# Minibinder edits against a viral metagenome peptidase

The starting design was a 77-residue minibinder that lay against a peptidase from a viral metagenome, using a helix, a strand and the adjoining loops.

Target sequence, possibly one domain of the protein: MIKIILEIIGKVFSSKVTVERASPGDWIPQEVVRGWVKGLEWEFLGLEYAPEVWVPMIPDTNSMDGTFDLGNNNILISGETESDQQKLIDRLQVGDIAVYRNARQYSVHRIIEIGNDTGGKYFIFKGDNNHSPDIDRVREEEIKWISVGVIY

Starting design: SRLLRRLERVARRIARRIGRELARKIKETGIRPRRIILLNPRPADWPLPYQVEIPLDLSGPDLDEVMRNLRIRVERV

Here is the predicted structure of the unmutated complex.
């Protein structure tokens, strides 16, 4: 039966991890999934409010294989206000998955490092199936959504 | 360990609460997903990234048994 440890440590870094890609005939329409998750109180990151929810279909990029892939609906949350969004950003940790957008990329990847430089706080992202981290130091205002679930 | 037992308790509480609400809404639509996975379902001070899969057979004959076999994957970065 399913075990916590074996799929986690070795698979993320070095071995193929197979999350089954949904067949096109089995894809669940985005609007259906959005209806399922609307109004749920998400306690991810210690939220005390109902976040804004977005449910895109995952494109087939392979960068997050092992966590989600094509035909998977990604459940994304954000703050309804700038204040609520800042509360989410302040609570991000290494290991969280988020969508960021800058001049180079619009990506859903995992945070692997959080640091500070003269420009302030920054995040280093990596796709789980990529060989190398993303090259940019991502700033707080560039983080748009946090990924909290996958349904397929 | 104490950390893993705490993770299991938190994961069960969240999966049961969210899973019950999702199961109700899913049944109303008649459309059945193949998997439901929560990513890092944690309070703000939780130290480990992890996934938990919500069981699809929440209306099975023994919900407590289903939840005891909850799939939890701890992630390392």
């Amino acid at each position: 039966m399913i075990k916590i440890i074996l799929e986690i440590i070795g698979k993320v870094f070095s071995s193929k991890v197979t999350v089954e890609r949904a067949s096109p005939g089995d894809w669940i329409p985005q609007e259906v999934v959005r209806g399922w998750v609307k109004g749920l109180e998400w306690e991810f990151l210690g939220l005390e409010y109902a976040p804004e929810v977005w449910v895109p279909m995952i494109p087939d990029t392979n960068s997050m294989d092992g966590t989600f892939d094509l035909g998977n609906n990604n459940i994304l949350i954000s703050g309804e206000t700038e204040s609520d969004q800042q509360k989410l950003i302040d609570r991000l940790q290494v290991g969280d998955i988020a969508v960021y957008r800058n001049a180079r990329q619009y990506s859903v990847h995992r945070i692997i490092e959080i640091g500070n430089d003269t420009g302030g706080k920054y995040f280093i992202f990596k796709g789980d199936n990529n060989h190398s981290p993303d090259i940019d130091r991502v700033r707080e205002e560039e983080i748009k959504w946090i990924s909290v679930g996958v349904i397929y | 360990s104490r950390l893993l037992r705490r993770l299991e308790r938190v994961a069960r509480r969240i999966a049961r609460r969210i899973g019950r609400e999702l199961a109700r809404k899913i049944k109303e639509t008649g459309i059945r997903p193949r998997r439901i996975i929560l990513l890092n379902p944690r309070p703000a001070d939780w130290p480990l990234p992890y996934q938990v899969e919500i069981p699809l057979d929440l209306s099975g004959p023994d919900l407590d048994e289903v939840m005891r076999n909850l799939r939890i994957r701890v992630e390392r970065v």

The binder's helix rested on target W36 and L40 and formed salt bridges with target E43. Its first strand paired with the backbone of target V148, V150 and Y152, and the following loop reached target R91, Q93 and D96. All structures and binding outcomes here came from computation, not experiment. Each design was compared with the baseline, the best design up to that point. Residues belong to the binder unless marked as the target's.

Design 1. I37T+E75R changed a strand residue paired with target V150 and a glutamate that grazed target V12. Predicted affinity was essentially unchanged, and the starting design remained the baseline. The binder shifted, with T37 keeping the pairing and touching target Y152, while R75 lay near the like-charged target R110. Backbone hydrogen bonds need no particular side chain, which may explain the tolerance for threonine.

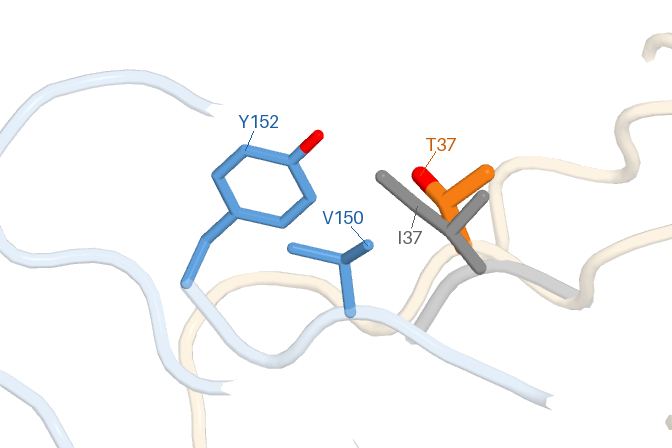
I37T beside target V150 and Y152, with the old side chain gray, the new one orange and target residues blue. The close-ups each come from a single predicted structure, whose polar contacts are dashed; only those that persist from model to model count as bonds in the text.

Design 2. P33F+R34N+E75I replaced that glutamate, a loop proline against target W36 and I151, and an arginine that bound target E20 and Y152. Predicted affinity decreased. F33 added target V33 to its neighbors, N34 lost the E20 salt bridge, and I75 found no steady partner. The binder moved and lost helix hydrogen bonds to target W36 and K38, perhaps to accommodate the larger ring.

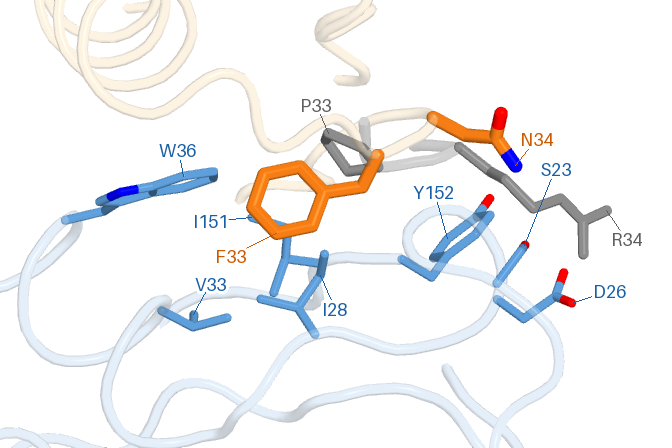
P33F and R34N with target V33, W36, I151 and Y152.

Design 3. In I18W+Q51Y+R71I, the old helix isoleucine had touched target W42, while Q51 and R71 had only brushed target T67 and E7. The edits were predicted to destabilize the complex. W18 spread across target L40, W42 and F44 and hydrogen-bonded to the target E41 backbone, but Y51 and I71 made no lasting contact. These contacts did not explain the decline.

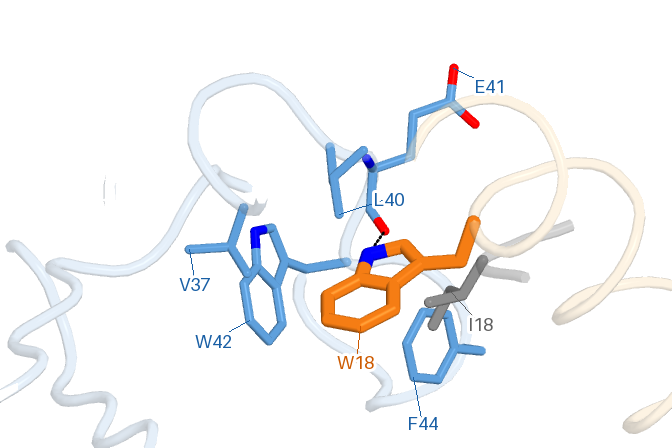
I18W among target L40, E41, W42 and F44.

Design 4. L48P+P49G altered a loop in which L48 had no steady partner and P49 lay against target G95. Predicted affinity increased, and this became the baseline. P48 rested on target Q93, G49 formed a backbone hydrogen bond with target V94, and Q51 reached target R110 as the binder resettled. Glycine offers the backbone NH that proline lacks and permits unusual turns, so the pair plausibly let the loop fit more closely.

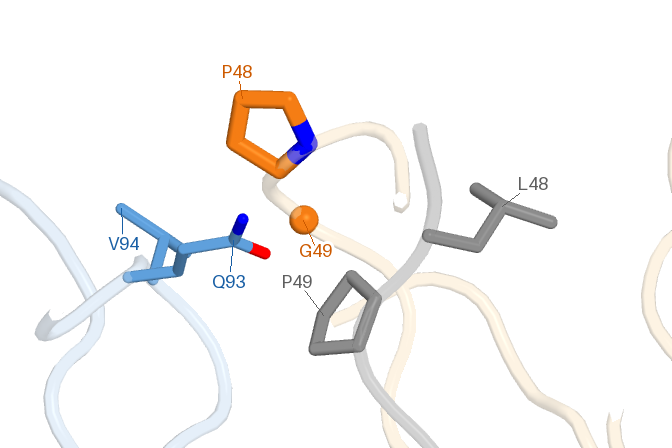
L48P and P49G near target Q93 and V94, with the old binder superposed on the new pose.

Design 5. I31P+G49A+Q51E changed that glycine, the glutamine hydrogen-bonded to target R110, and a loop isoleucine touching target I28, V32 and W36. Predicted affinity was much lower. P31 no longer reached target W36, A49 lost the bond to target V94, and E51 ended up away from target R110 despite their opposite charges. Alanine may have disfavored the turn, though any of the edits could have displaced the binder.

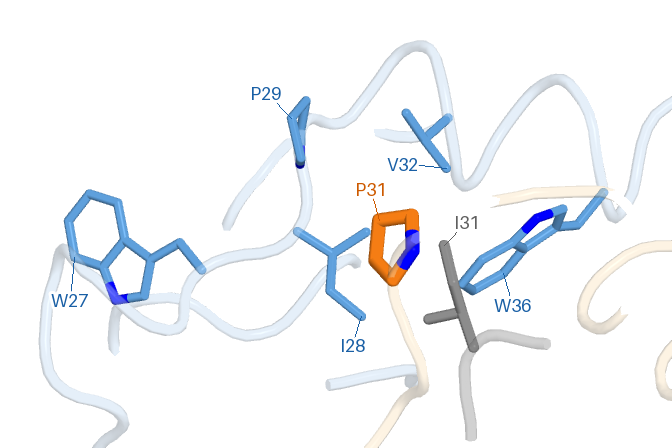
I31P with target I28, V32 and W36.

Design 6. For R34F+L38M+Q51P, the old residues had respectively paired with target Y152, skimmed target V148 and G149, and bonded to target R110. Predicted affinity fell. F34 met target W27 instead of pairing with Y152, M38 remained peripheral, and P51 moved to the target's N-terminus. Proline suits strands poorly and may have encouraged this rearrangement, which also cost L39 its contacts with target I97 and V150.

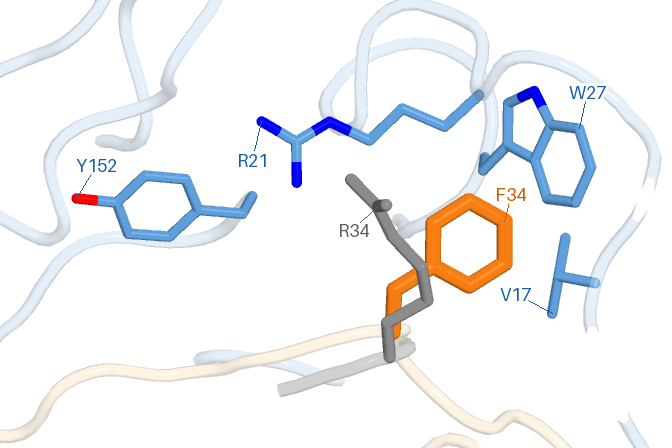
R34F near target W27 and Y152, with the old binder superposed on the new pose.

Design 7. E21K+T29S+Q51I edited a helix glutamate against target L40, a threonine touching target V32 and hydrogen-bonded to target W36, and the glutamine at target R110. The combination was predicted to stabilize the complex and became the baseline. K21 kept the L40 contact and added a salt bridge to target E43, S29 retained the hydrogen bond, and I51 lay against target G95 and R110. Better charge matching and nonpolar packing probably contributed, although their shares could not be separated.

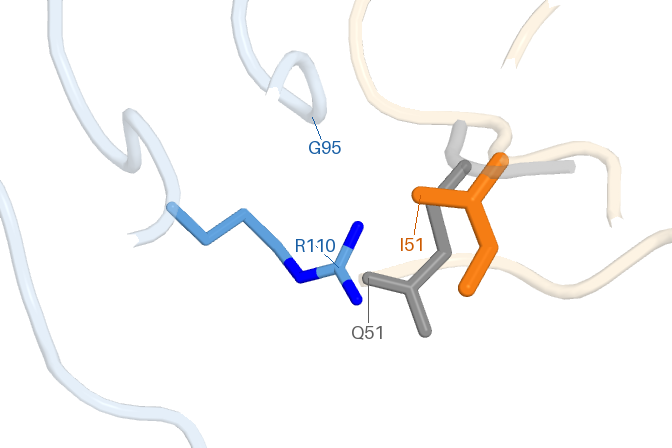
Q51I beside target G95 and R110.

Design 8. K21M+R35I replaced the lysine at target L40 and E43 and a strand arginine that paired with and leaned on target Y152. Predicted affinity decreased sharply. M21 touched target L40 and E41 but could not form a salt bridge, while I35 lost the pairing and met target I151 instead. Losing polar anchors on both helix and strand likely outweighed the new nonpolar contact.

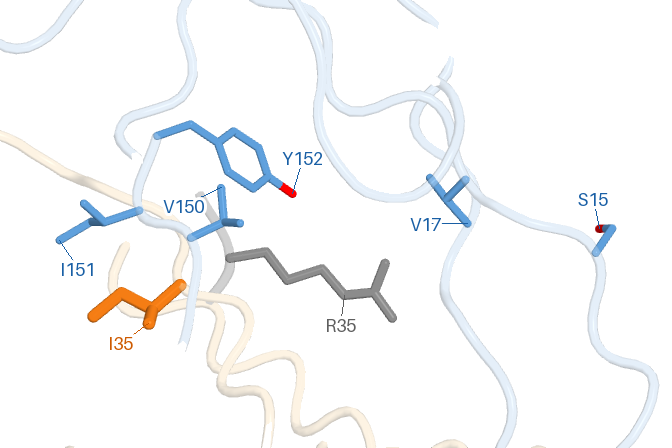
R35I near target V150, I151 and Y152.

Design 9. P33A+E53H changed the proline against target W36 and I151 and a glutamate at the fringe of target R110. Predicted affinity was far lower. A33 kept both neighbors and H53 had no steady partner, but the binder shifted and I31 lost target W27 and I28. Since phenylalanine had also appeared in a poorer design, proline's rigidity may have mattered here.

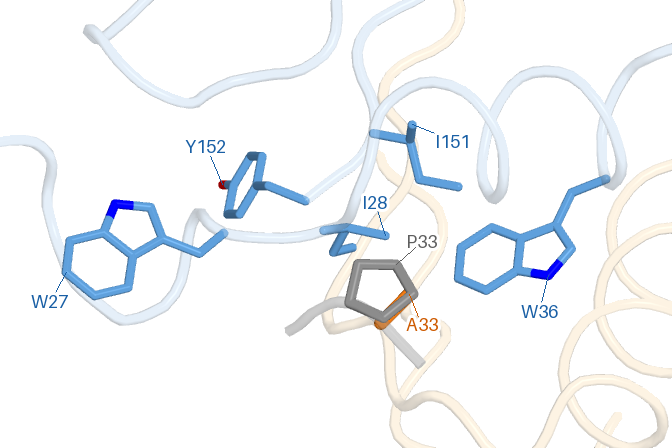
P33A with target W36 and I151.

Design 10. S29T+R42M altered the serine bonded to target W36 and a well-connected loop arginine. R42 had formed a salt bridge with target D96, bonded to the backbones of target E43, G46 and R91, and touched target L45 and Q93. The pair was predicted to destabilize the complex greatly. T29 kept its hydrogen bond, whereas M42 merely grazed target R91. Threonine had been present in earlier baselines, making the loss of arginine's polar network the likelier cause.

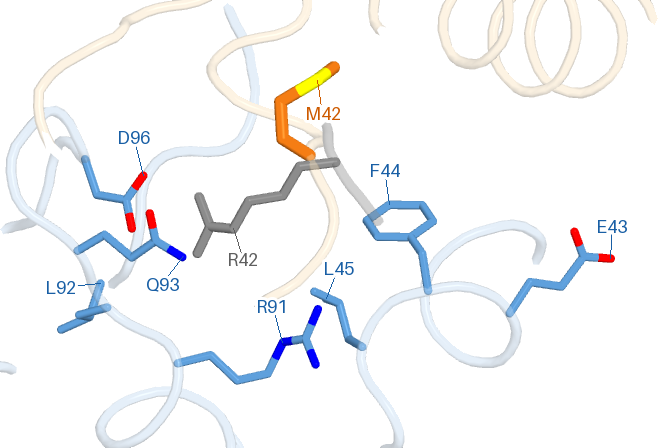
R42M among target L45, R91, Q93 and D96.

Design 11. L22Q+R32V+G49A replaced a helix leucine against target W36 and L40, an arginine skimming target W27, and the glycine bonded to target V94. Predicted affinity dropped steeply. Q22 made only glancing contacts, V32 and A49 made no steady ones, and K21 lost its salt bridge. Glutamine probably suited the nonpolar patch poorly, and the V94 bond again disappeared in an alanine variant.

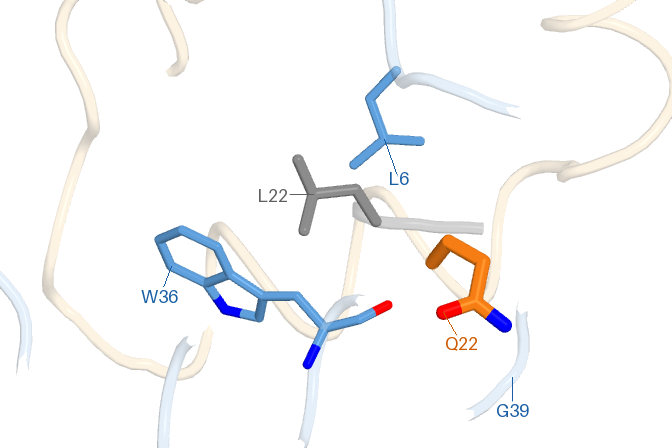
L22Q near target W36 and G39, with the old binder superposed on the new pose.

Design 12. L22E+K25L+I51A changed the same leucine, a lysine that lay on target W36 and bonded to the target K38 backbone, and the isoleucine at target G95 and R110. A large decrease in predicted affinity followed. E22 and L25 kept only target W36, and A51 lost contact. Charge on a nonpolar patch, a missing hydrogen-bond donor and a shorter side chain could each have contributed.

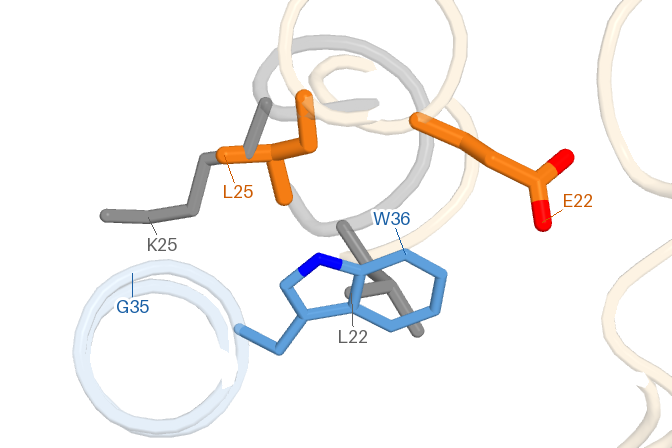
L22E and K25L beside target G35 and W36, with the old binder superposed on the new pose.

Design 13. Before R34K+P41F, the arginine had paired with target Y152 and lain against the like-charged target R21, while the proline touched target F44. Predicted affinity was lower. K34 kept the pairing, and F41 reached target W42, F44 and V148. However, the binder moved, separating K21 from target E43 and L22 from target L40. The bulky ring may have gained its contacts at the helix's expense.

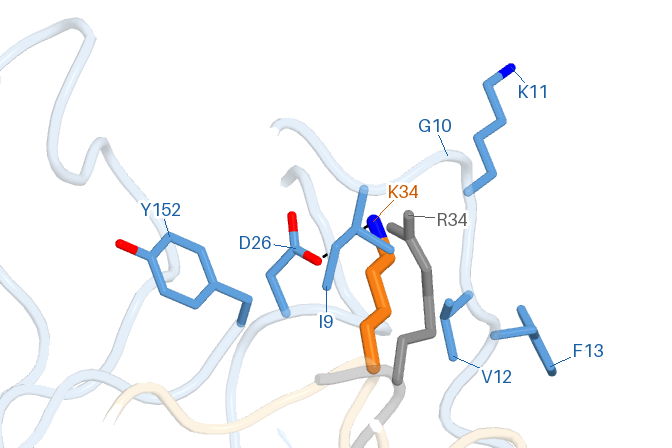
R34K with target F13, D26 and Y152, with the old binder superposed on the new pose.

Design 14. K25D+L38E+P43S replaced the lysine at target W36 and K38, a strand leucine against target F44, and a proline grazing target G46. Predicted affinity was much lower, and the modelled placement was too uncertain to assign contacts. Aspartate could not donate lysine's hydrogen bond and glutamate would match a nonpolar surface poorly, but both explanations remained tentative.

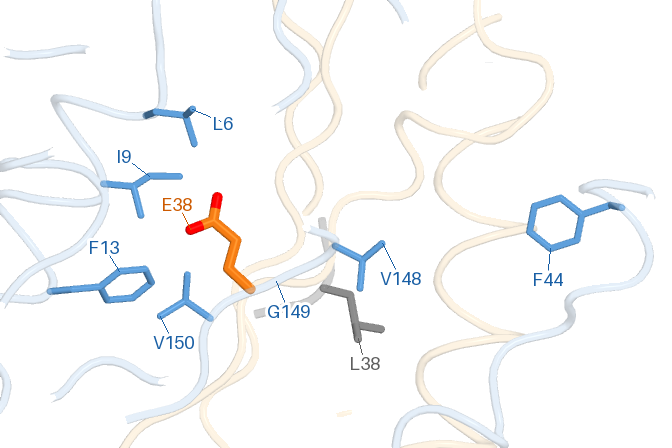
L38E with target F44, V148, G149 and V150.

Design 15. L22W+A44W+I51N edited the leucine at target W36 and L40, a loop alanine that touched target G46 and bonded through its backbone to target R91, and the isoleucine at target G95 and R110. These edits were predicted to destabilize the complex severely. W22 added target V37 and I75, but W44 lost alanine's contacts and N51 kept only target G95. Tryptophan may have been too large for the close-fitting loop.

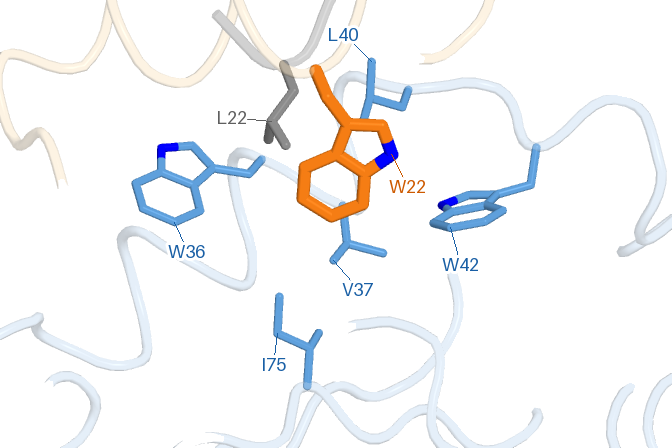
L22W among target W36, V37, L40 and I75.

Design 16. L22M+L38R changed the leucine against target W36 and L40 and the one against target F44. Predicted affinity decreased greatly. M22 kept only target L40, while R38 left target F44 and hydrogen-bonded to target T67, V150 and Y152. The strand pairing slid out of its earlier register and the helix lost contacts with target E43, which probably outweighed the new bonds.

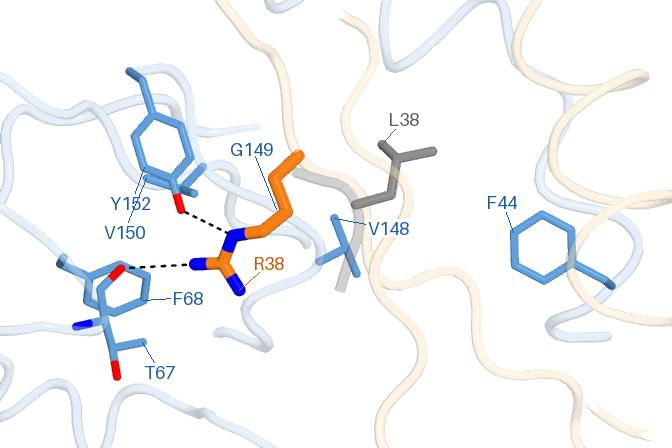
L38R with target F44, T67, V150 and Y152.

Design 7 was the best overall, carrying L48P+P49G from design 4 along with E21K+T29S+Q51I. Its modelled interface was confident, and its predicted affinity was far higher than that of the starting design.

Final design: SRLLRRLERVARRIARRIGRKLARKIKESGIRPRRIILLNPRPADWPPGYIVEIPLDLSGPDLDEVMRNLRIRVERV

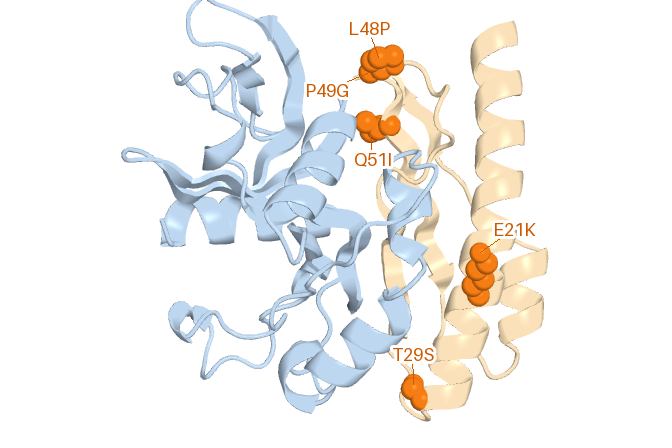
The final complex, with the target pale blue, the binder pale orange and side chains that differ from the start as orange spheres.

Every design combined edits, so preferences at single positions remained inferences. Along the helix, the predictions favored positive side chains at 17 and 21 facing target E43, leucine at 22 against target W36 and L40, lysine at 25 to reach the target K38 backbone, and a small hydroxyl side chain at 29. I26, I31 and P33 completed the nonpolar cover around target W36.

The favored strand kept residues 34 to 39 in register with target V148, V150 and Y152, retaining arginines at 34 and 35 and leucine at 38 against target F44. Beyond it, the predictions favored arginine at 42 for target D96 and nearby backbone groups, a small residue at 44, proline and glycine at 48 and 49 beside target Q93 and V94, and isoleucine at 51 against target G95 and R110.

They disfavored designs that replaced L22, put charge at 38, removed R42 or placed alanine at 49. Bulky aromatic additions often made more local contacts, but every design carrying one had lower predicted affinity than its baseline.